Researcher: This site mixes exposed aromatic rings with charges of both signs, so a binder has to cover greasy surface without stranding polar groups. The target is an RNA 2',3'-cyclic phosphodiesterase from unclassified Betaproteobacteria, possibly just one domain, and the binder is a three-helix miniprotein of 64 residues.

Target sequence: MDHGRVVRLFFALWPPAKTAHALARWTHEVAHGTGGTPTANDSIHLTLAFLGEADAAKAYNAAQRVQGARHTLPIDHAEYWKHNKIVWVGPQTMPAPLAALVNQLHGSLREHGFVLEDRAFAAHITLLRKAKPPKSLLPLPRVEWPVNEMLLMRSRTSPKGSTYEPLERFPLQA

Starting binder: DEEELNEIFEGLFYNAPDGEDKEDVKENLKFAKKLYKKYKGKMSKNDKKYYKLIAKEFKKFLKK

The predicted pose of the binder on its target:
Amino acid sequence: MDHGRVVRLFFALWPPAKTAHALARWTHEVAHGTGGTPTANDSIHLTLAFLGEADAAKAYNAAQRVQGARHTLPIDHAEYWKHNKIVWVGPQTMPAPLAALVNQLHGSLREHGFVLEDRAFAAHITLLRKAKPPKSLLPLPRVEWPVNEMLLMRSRTSPKGSTYEPLERFPLQA
Amino acid sequence: DEEELNEIFEGLFYNAPDGEDKEDVKENLKFAKKLYKKYKGKMSKNDKKYYKLIAKEFKKFLKK
């Protein structure tokens, strides 16, 4: 065991393969015009809370009280952020179950002493980095992301890049 | 300016998840620091603490 060592942690939603492939396919088409580096298919995710280097047991305990509902997250909005040179996607309208999940998670994390931002949560899925400004983005087909669990993830950085390991799974309620 | 604040935080996360090389992380951290300096007067106490926590994480990635 890590003797309570600090590991880099975040809570996230991970898409099923069908969702990841649909998003990756759109991203590769966008990249023909903009260039850039697509997010790897198995790395596409929606971060709910980034904790930085933190105690995994404490983060796990904070998440145990969270009661979220299964739902479908529509991915139907795309945008380019010029300062970061990224293309990201997300829902045009925040689903009520997702908002409730995040509110509970952030509340419990704050109660357990974690530092979080005060700014309102906005769902952003980064798909492409180092992109040149597009004249316009290709229309995003409506992609549906069935959400059935939240994950506590460990992030590691190596010479080959970052890797992700799920530490805990938190099934959502039907 | 709300868009720029979003770009600060997402830019820092951007460099962690996908294995960007150190030069990309350095450039994005420099940009985030510039925007932090520009907007810190409008940021809440917790938003400033959160920025510092995240910036520290990425500085550790850049150490030699």

Modeller: Both the structures and the binding effects here are computed, not measured. Each variant is compared with the parent, the best design up to that point.

Researcher: What does Phe9His/Asp24Glu do?

Modeller: It comes out ahead in the prediction and becomes the parent. In the first helix, His9 keeps the old contact with target Arg119 and adds a hydrogen bond to target Glu117. In the second, Glu24 still touches target Lys130 but loses the salt bridge. The new hydrogen bond may help, though the edits are not separated.

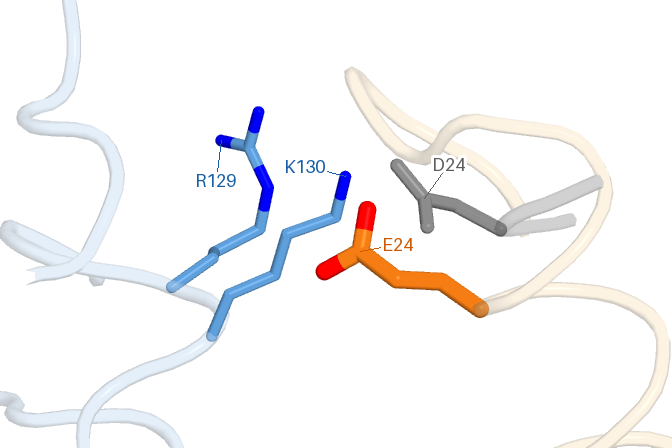
Asp24Glu near target Arg129 and Lys130, with the old side chain gray, the new one orange and target residues blue. Throughout, dashed lines are the polar contacts of just the one model drawn; the text follows the consensus of the predictions, so the two can differ.

Researcher: And Phe31His/Glu57Trp?

Modeller: Predicted binding is weaker, so the parent stays. His31 touches target His83, as the phenylalanine did. In the third helix, Trp57 lies against target Val6 and Arg8, giving up glutamate's salt bridge to Arg8 and its contact with target Phe50. A bulky neutral ring may be a poor substitute there.

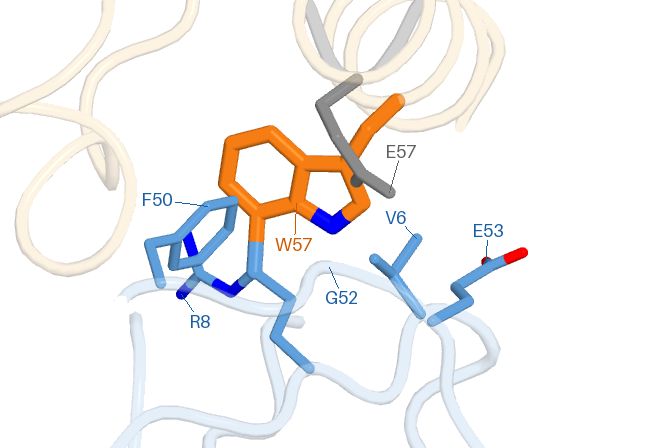
Glu57Trp with target Val6, Arg8 and Phe50.

Researcher: How does Pro17Val/Gly19Leu fare?

Modeller: It is a better predicted binder, and both edits carry forward. At the end of the first helix, Pro17 made a backbone hydrogen bond to target Arg8. Val17 instead nestles against target Phe10, Phe50 and Tyr164, with a backbone bond to target Ser155. Leu19, in the following loop, keeps glycine's backbone bond to target Ser162. Covering those aromatic rings is a plausible source of the gain.

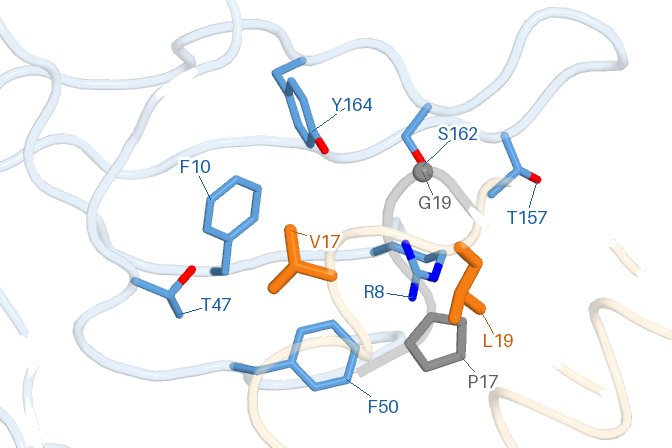
Pro17Val/Gly19Leu with target Phe10, Phe50, Ser162 and Tyr164, the old binder laid onto the new pose.

Researcher: What about His9Phe/Glu10Asp/Tyr14Gln?

Modeller: Predicted binding is stronger, making this the parent. The restored Phe9 only grazes target Arg119 and loses the bond to target Glu117, so that bond is evidently dispensable. Asp10 retains the Arg119 salt bridge and the contact with target Trp81, and adds target His124, although it sits near the like charge of Glu117. Gln14 trades tyrosine's contacts with target Phe121 and His124 for a hydrogen bond to target Thr126. Shorter or more polar side chains may fit this stretch better.

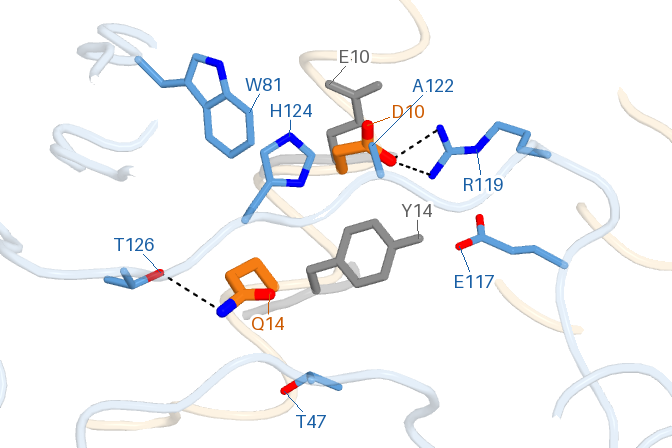
Glu10Asp/Tyr14Gln with target Trp81, Arg119, His124 and Thr126.

Researcher: Where does Glu20Pro/Phe61Tyr land?

Modeller: About level with the parent in the prediction, and it is not kept. Pro20 in the loop still meets target Arg129, and Tyr61 in the third helix still meets target Thr157. Neither side chain finds a new partner.

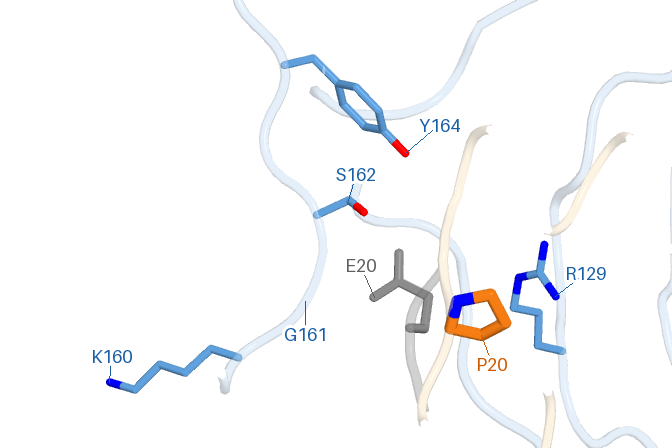
Glu20Pro with target Arg129 and Lys160 to Ser162.

Researcher: And Leu19Ala/Phe61Met?

Modeller: That pair comes out behind in the prediction and is dropped. Ala19 preserves the backbone bonding to target Ser162 but loses leucine's contacts with target Arg8 and Thr157. Met61 only brushes Thr157, where phenylalanine rested against it. Both edits thin the nonpolar cover on one patch, which probably costs something.

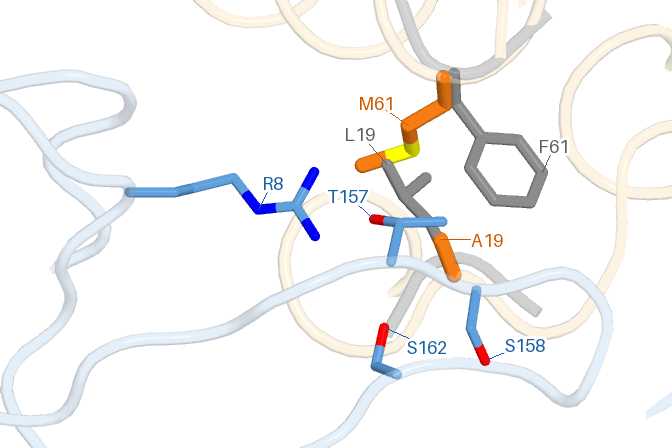
Leu19Ala/Phe61Met with target Arg8, Thr157 and Ser162.

Researcher: What happens with Phe31Leu/Lys64Leu?

Modeller: The variant is a better predicted binder and takes over as parent. Leu31 has no consistent target contact in this model, whereas phenylalanine touched target His83. At the binder's C-terminus, Lys64 hydrogen-bonded to target Thr157, while Leu64 lies along target Thr157, Ser158 and Pro159. That broader nonpolar contact could outweigh the lost bonding, but the credit belongs to the pair.

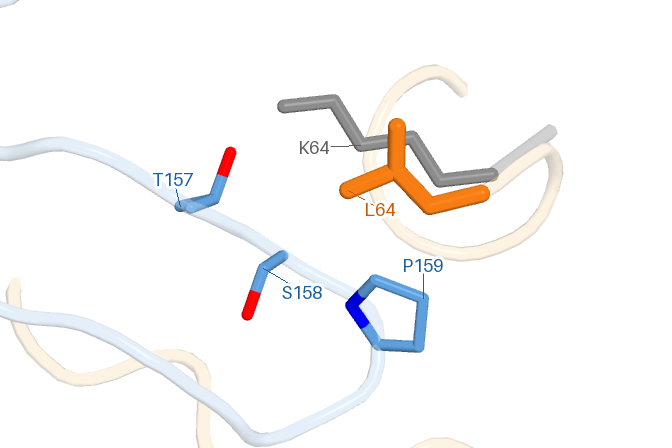
Lys64Leu with target Thr157, Ser158 and Pro159.

Researcher: How about Glu7Leu/Ile54Leu?

Modeller: It is a poorer predicted binder, so we keep the parent. Leu7 removes a like-charge approach to target Glu79, but shifts from target Trp81 to His83. Leu54 touches target Phe50 just as isoleucine did. Elsewhere, binder Asp18 loses its hydrogen bond to target His45. Those losses may outweigh the relief from repulsion.

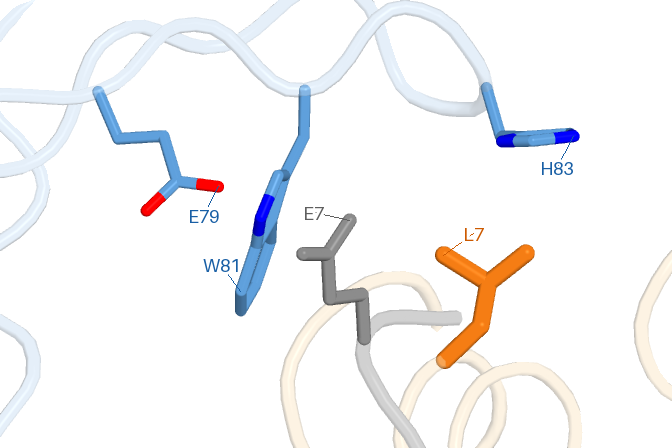
Glu7Leu with target Glu79, Trp81 and His83.

Researcher: What is the result for Asp10Pro/Asn46Ile?

Modeller: Predicted binding is far weaker, and it is discarded. Pro10 still touches target Trp81 but loses target His124 and the salt bridge to target Arg119. Ile46, early in the third helix, stays against target Asp118 without asparagine's hydrogen bond. Both charges lose a partner, and a proline, lacking a backbone NH, may also disturb the first helix.

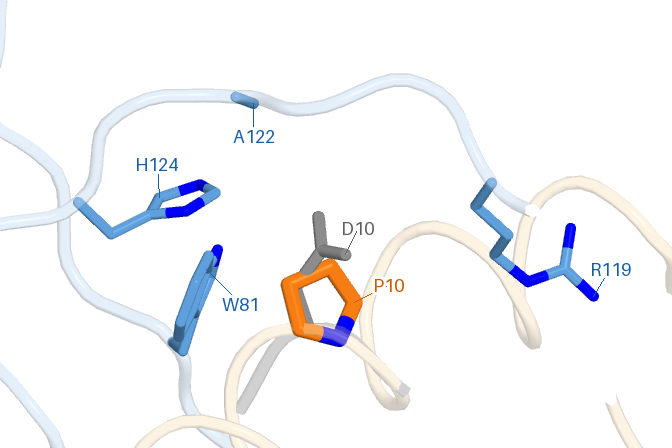
Asp10Pro with target Trp81, Arg119 and His124.

Researcher: And Ile8Asn/Glu57Met?

Modeller: It falls behind the parent in the prediction and goes no further. Ile8 rested on target His83, whereas Asn8 only skims His83 and Asn84. Met57 keeps contact with target Arg8 and Phe50 and reaches target Val6, but cannot form the salt bridge. Either loss could be responsible.

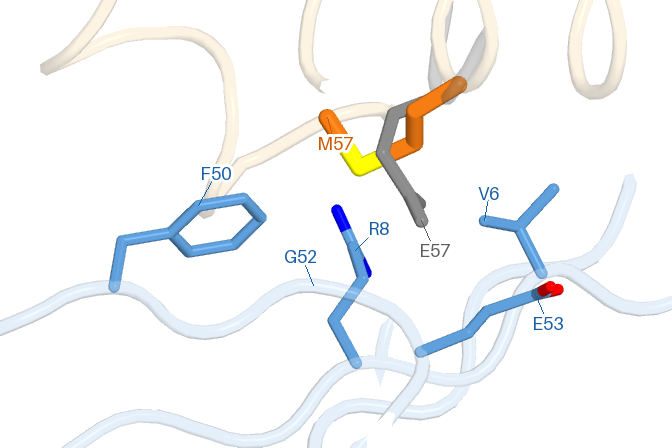
Glu57Met with target Val6, Arg8 and Phe50.

Researcher: What does Val17Tyr/Asp18Val give?

Modeller: A poorer predicted binder, which is not adopted. Tyr17 leaves target Phe10, stays on target Phe50, reaches target His45 and hydrogen-bonds to target Thr47. Val18 touches target Arg129 but forfeits aspartate's hydrogen bonds to target His45 and Tyr164. Binder Leu19 also loses some backbone bonding to target Ser162, suggesting that the loop sits less well.

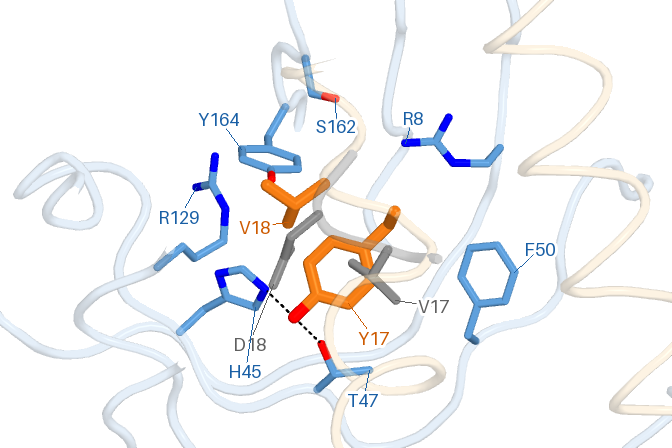
Val17Tyr/Asp18Val with target His45, Thr47, Phe50, Arg129 and Tyr164.

Researcher: How does Asp47Asn/Lys49Leu compare?

Modeller: Predicted binding is essentially unchanged, and the parent stands. Asn47 escapes the like charges of target Glu117 and Asp118 and hydrogen-bonds to target Arg119, but gives up aspartate's bond to the Asp118 backbone. These effects may cancel. Lys49 hardly reached target Val115, and Leu49 has no lasting contact.

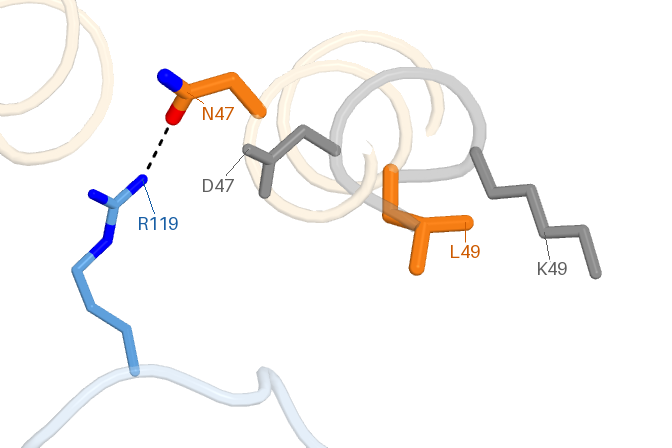
Asp47Asn/Lys49Leu with target Arg119, the old binder laid onto the new pose.

Researcher: And Leu12Lys/Tyr50Val?

Modeller: It comes out far behind in the prediction and is set aside. Binder position 12 is marginal either way, skimming target Asn84 as leucine and His83 as lysine. Binder Tyr50 spanned target Val115, Leu116 and Glu117, while valine reaches only Glu117. Uncovering that nonpolar stretch is a likely cost, though the lysine may contribute.

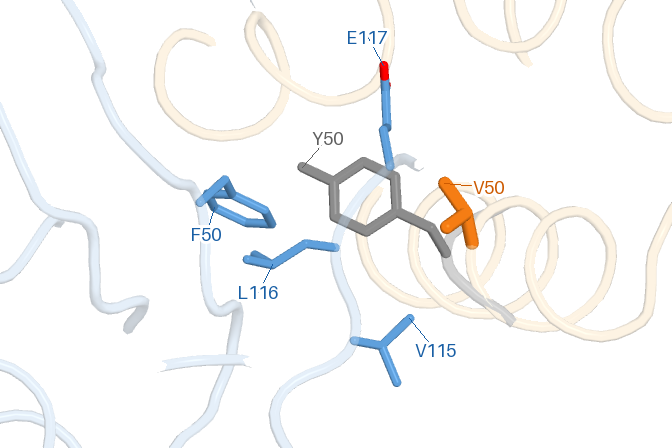
Tyr50Val with target Val115, Leu116 and Glu117.

Researcher: What about Val17Tyr/Ser44Arg?

Modeller: Predicted binding is much weaker, so the parent remains. This time Tyr17 keeps target Phe10 and Phe50 and extends to target Arg8 and Gly52. Arg44, just before the third helix, swaps serine's hydrogen bond to target Asp118 for a salt bridge. Meanwhile, binder Asp47 loses its hold on Asp118, and binder Asp18 its bond to target His45. The larger side chains may be displacing useful neighbours.

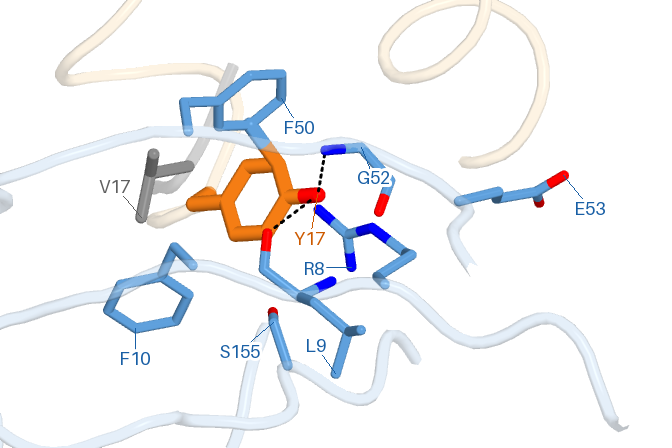
Val17Tyr with target Arg8, Phe10, Phe50 and Gly52.

Researcher: How does Asn6Leu/Leu19Ile turn out?

Modeller: It is a much poorer predicted binder and is not retained. Leu6 touches target Arg119 but cannot make asparagine's hydrogen bond. Ile19 loses target Thr157 and part of the backbone bonding to target Ser162, perhaps because branching near the backbone suits this loop badly. The salt bridge from binder Glu57 to target Arg8 also disappears.

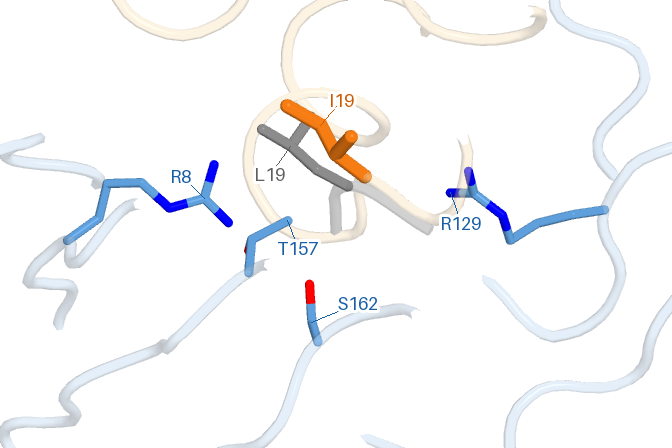
Leu19Ile with target Arg8, Thr157 and Ser162.

Researcher: And Leu5Tyr/Asn28Gln?

Modeller: This comes out ahead in the prediction and is the new parent. Leu5 had no regular partner, but Tyr5 reaches target Arg119, and aromatic rings generally pair well with arginine. In the second helix, Asn28 scarcely met target Asn84, whereas the longer Gln28 contacts it and forms a hydrogen bond. Extra reach may help at both positions.

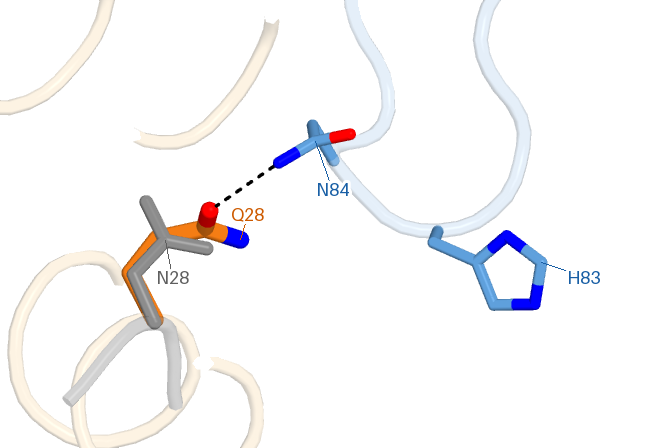
Asn28Gln with target His83 and Asn84.

Researcher: What does Glu20Gln/Glu57Thr change?

Modeller: Little in predicted binding, so the parent is kept. Gln20 meets target Arg129 as glutamate did. Thr57 touches target Arg8 but loses the salt bridge and the contact with target Phe50. That bridge therefore seems dispensable here, and size may have mattered in the earlier edits at 57.

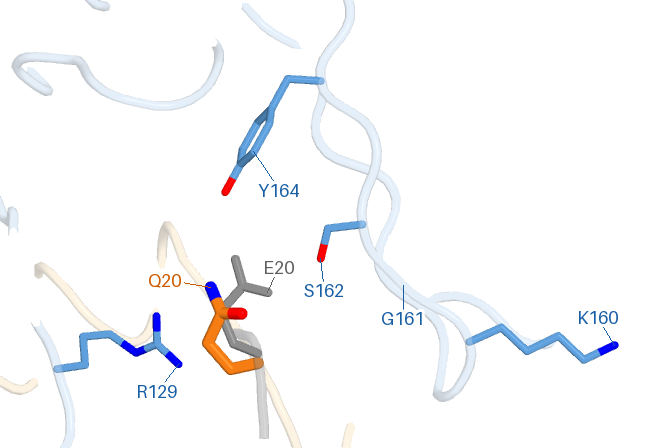
Glu20Gln with target Arg129 and Lys160 to Ser162.

Researcher: How about Gly11Phe/Leu31His?

Modeller: The prediction puts it behind, and neither edit stays. Phe11 presses against target Asn84 and Ile86, which glycine only approached. His31 touches target His83, as Leu31 does in this parent. However, binder Gln14 loses its bond to target Thr126, so the added ring may be nudging the first helix out of place.

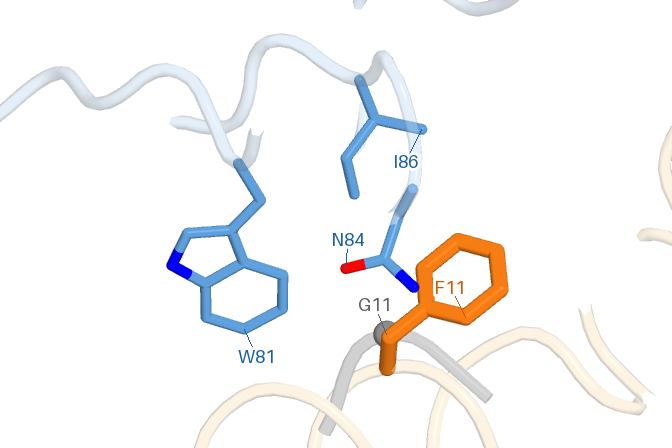
Gly11Phe with target Trp81, Asn84 and Ile86.

Researcher: And Glu57Tyr/Leu64Pro?

Modeller: Predicted binding is far weaker, leaving the parent in place. Tyr57 replaces the salt bridge to target Arg8 with a hydrogen bond and spreads over target Val6, Phe50 and Glu53. Pro64 loses leucine's whole contact with target Thr157 to Pro159, and binder Leu19 also slips off Thr157. The released terminus and crowding at 57 could both contribute.

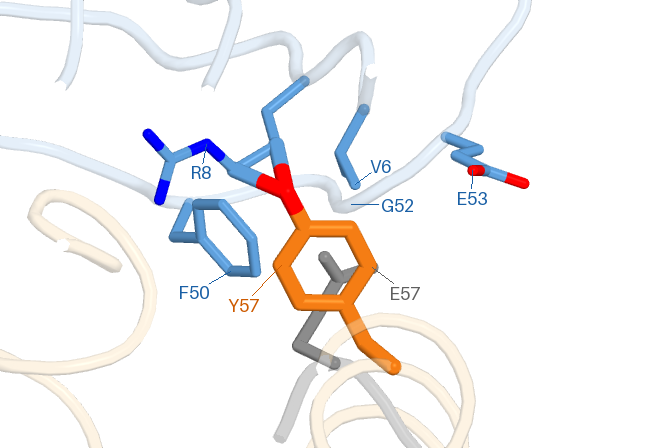
Glu57Tyr with target Val6, Arg8, Phe50 and Glu53.

Researcher: Which design is best overall?

Modeller: The parent that gained Leu5Tyr/Asn28Gln. It is a far better predicted binder than the start, with a confidently modelled interface. It also carries Glu10Asp, Tyr14Gln, Pro17Val, Gly19Leu, Asp24Glu, Phe31Leu and Lys64Leu.

Final binder: DEEEYNEIFDGLFQNAVDLEDKEEVKEQLKLAKKLYKKYKGKMSKNDKKYYKLIAKEFKKFLKL

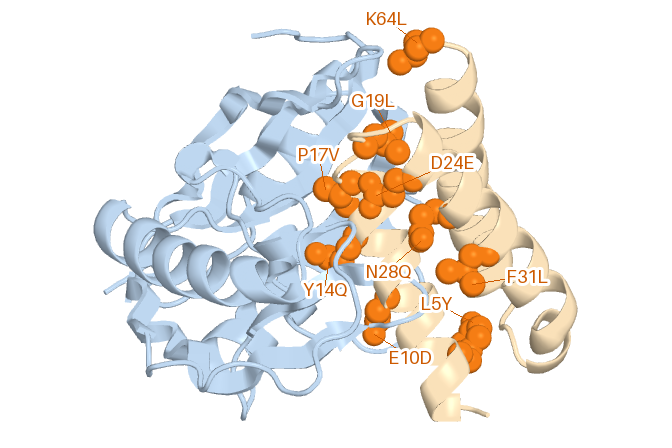
The whole final complex, with the target pale blue, the binder pale orange and side chains that differ from the start as orange spheres.

Researcher: So what does this target want from a binder?

Modeller: The edits came in groups, so single-position preferences are inferences. The predictions favor nonpolar cover of the right size: compact Val17 on target Phe10 and Phe50, Leu19 and Leu64 around target Thr157, and a large ring at binder position 50 across target Val115 to Glu117.

They also favor well-placed polar partners. Binder Asn6 and Asp10 engage target Arg119, with Tyr5 alongside, and Ser44 and Asn46 engage target Asp118. Binder Gln14 bonds to target Thr126, Asp18 to target His45 and Tyr164, and Gln28 to target Asn84. The backbone at binder position 19 should stay paired with target Ser162.

Binder position 20 looks tolerant, and 57 accepts glutamate or threonine. The predictions argue against bulky residues at 11, 17 and 57, proline at 10 or 64, and nonpolar replacements for those hydrogen-bonding side chains. A new contact seems to be worth little if it unseats its neighbours.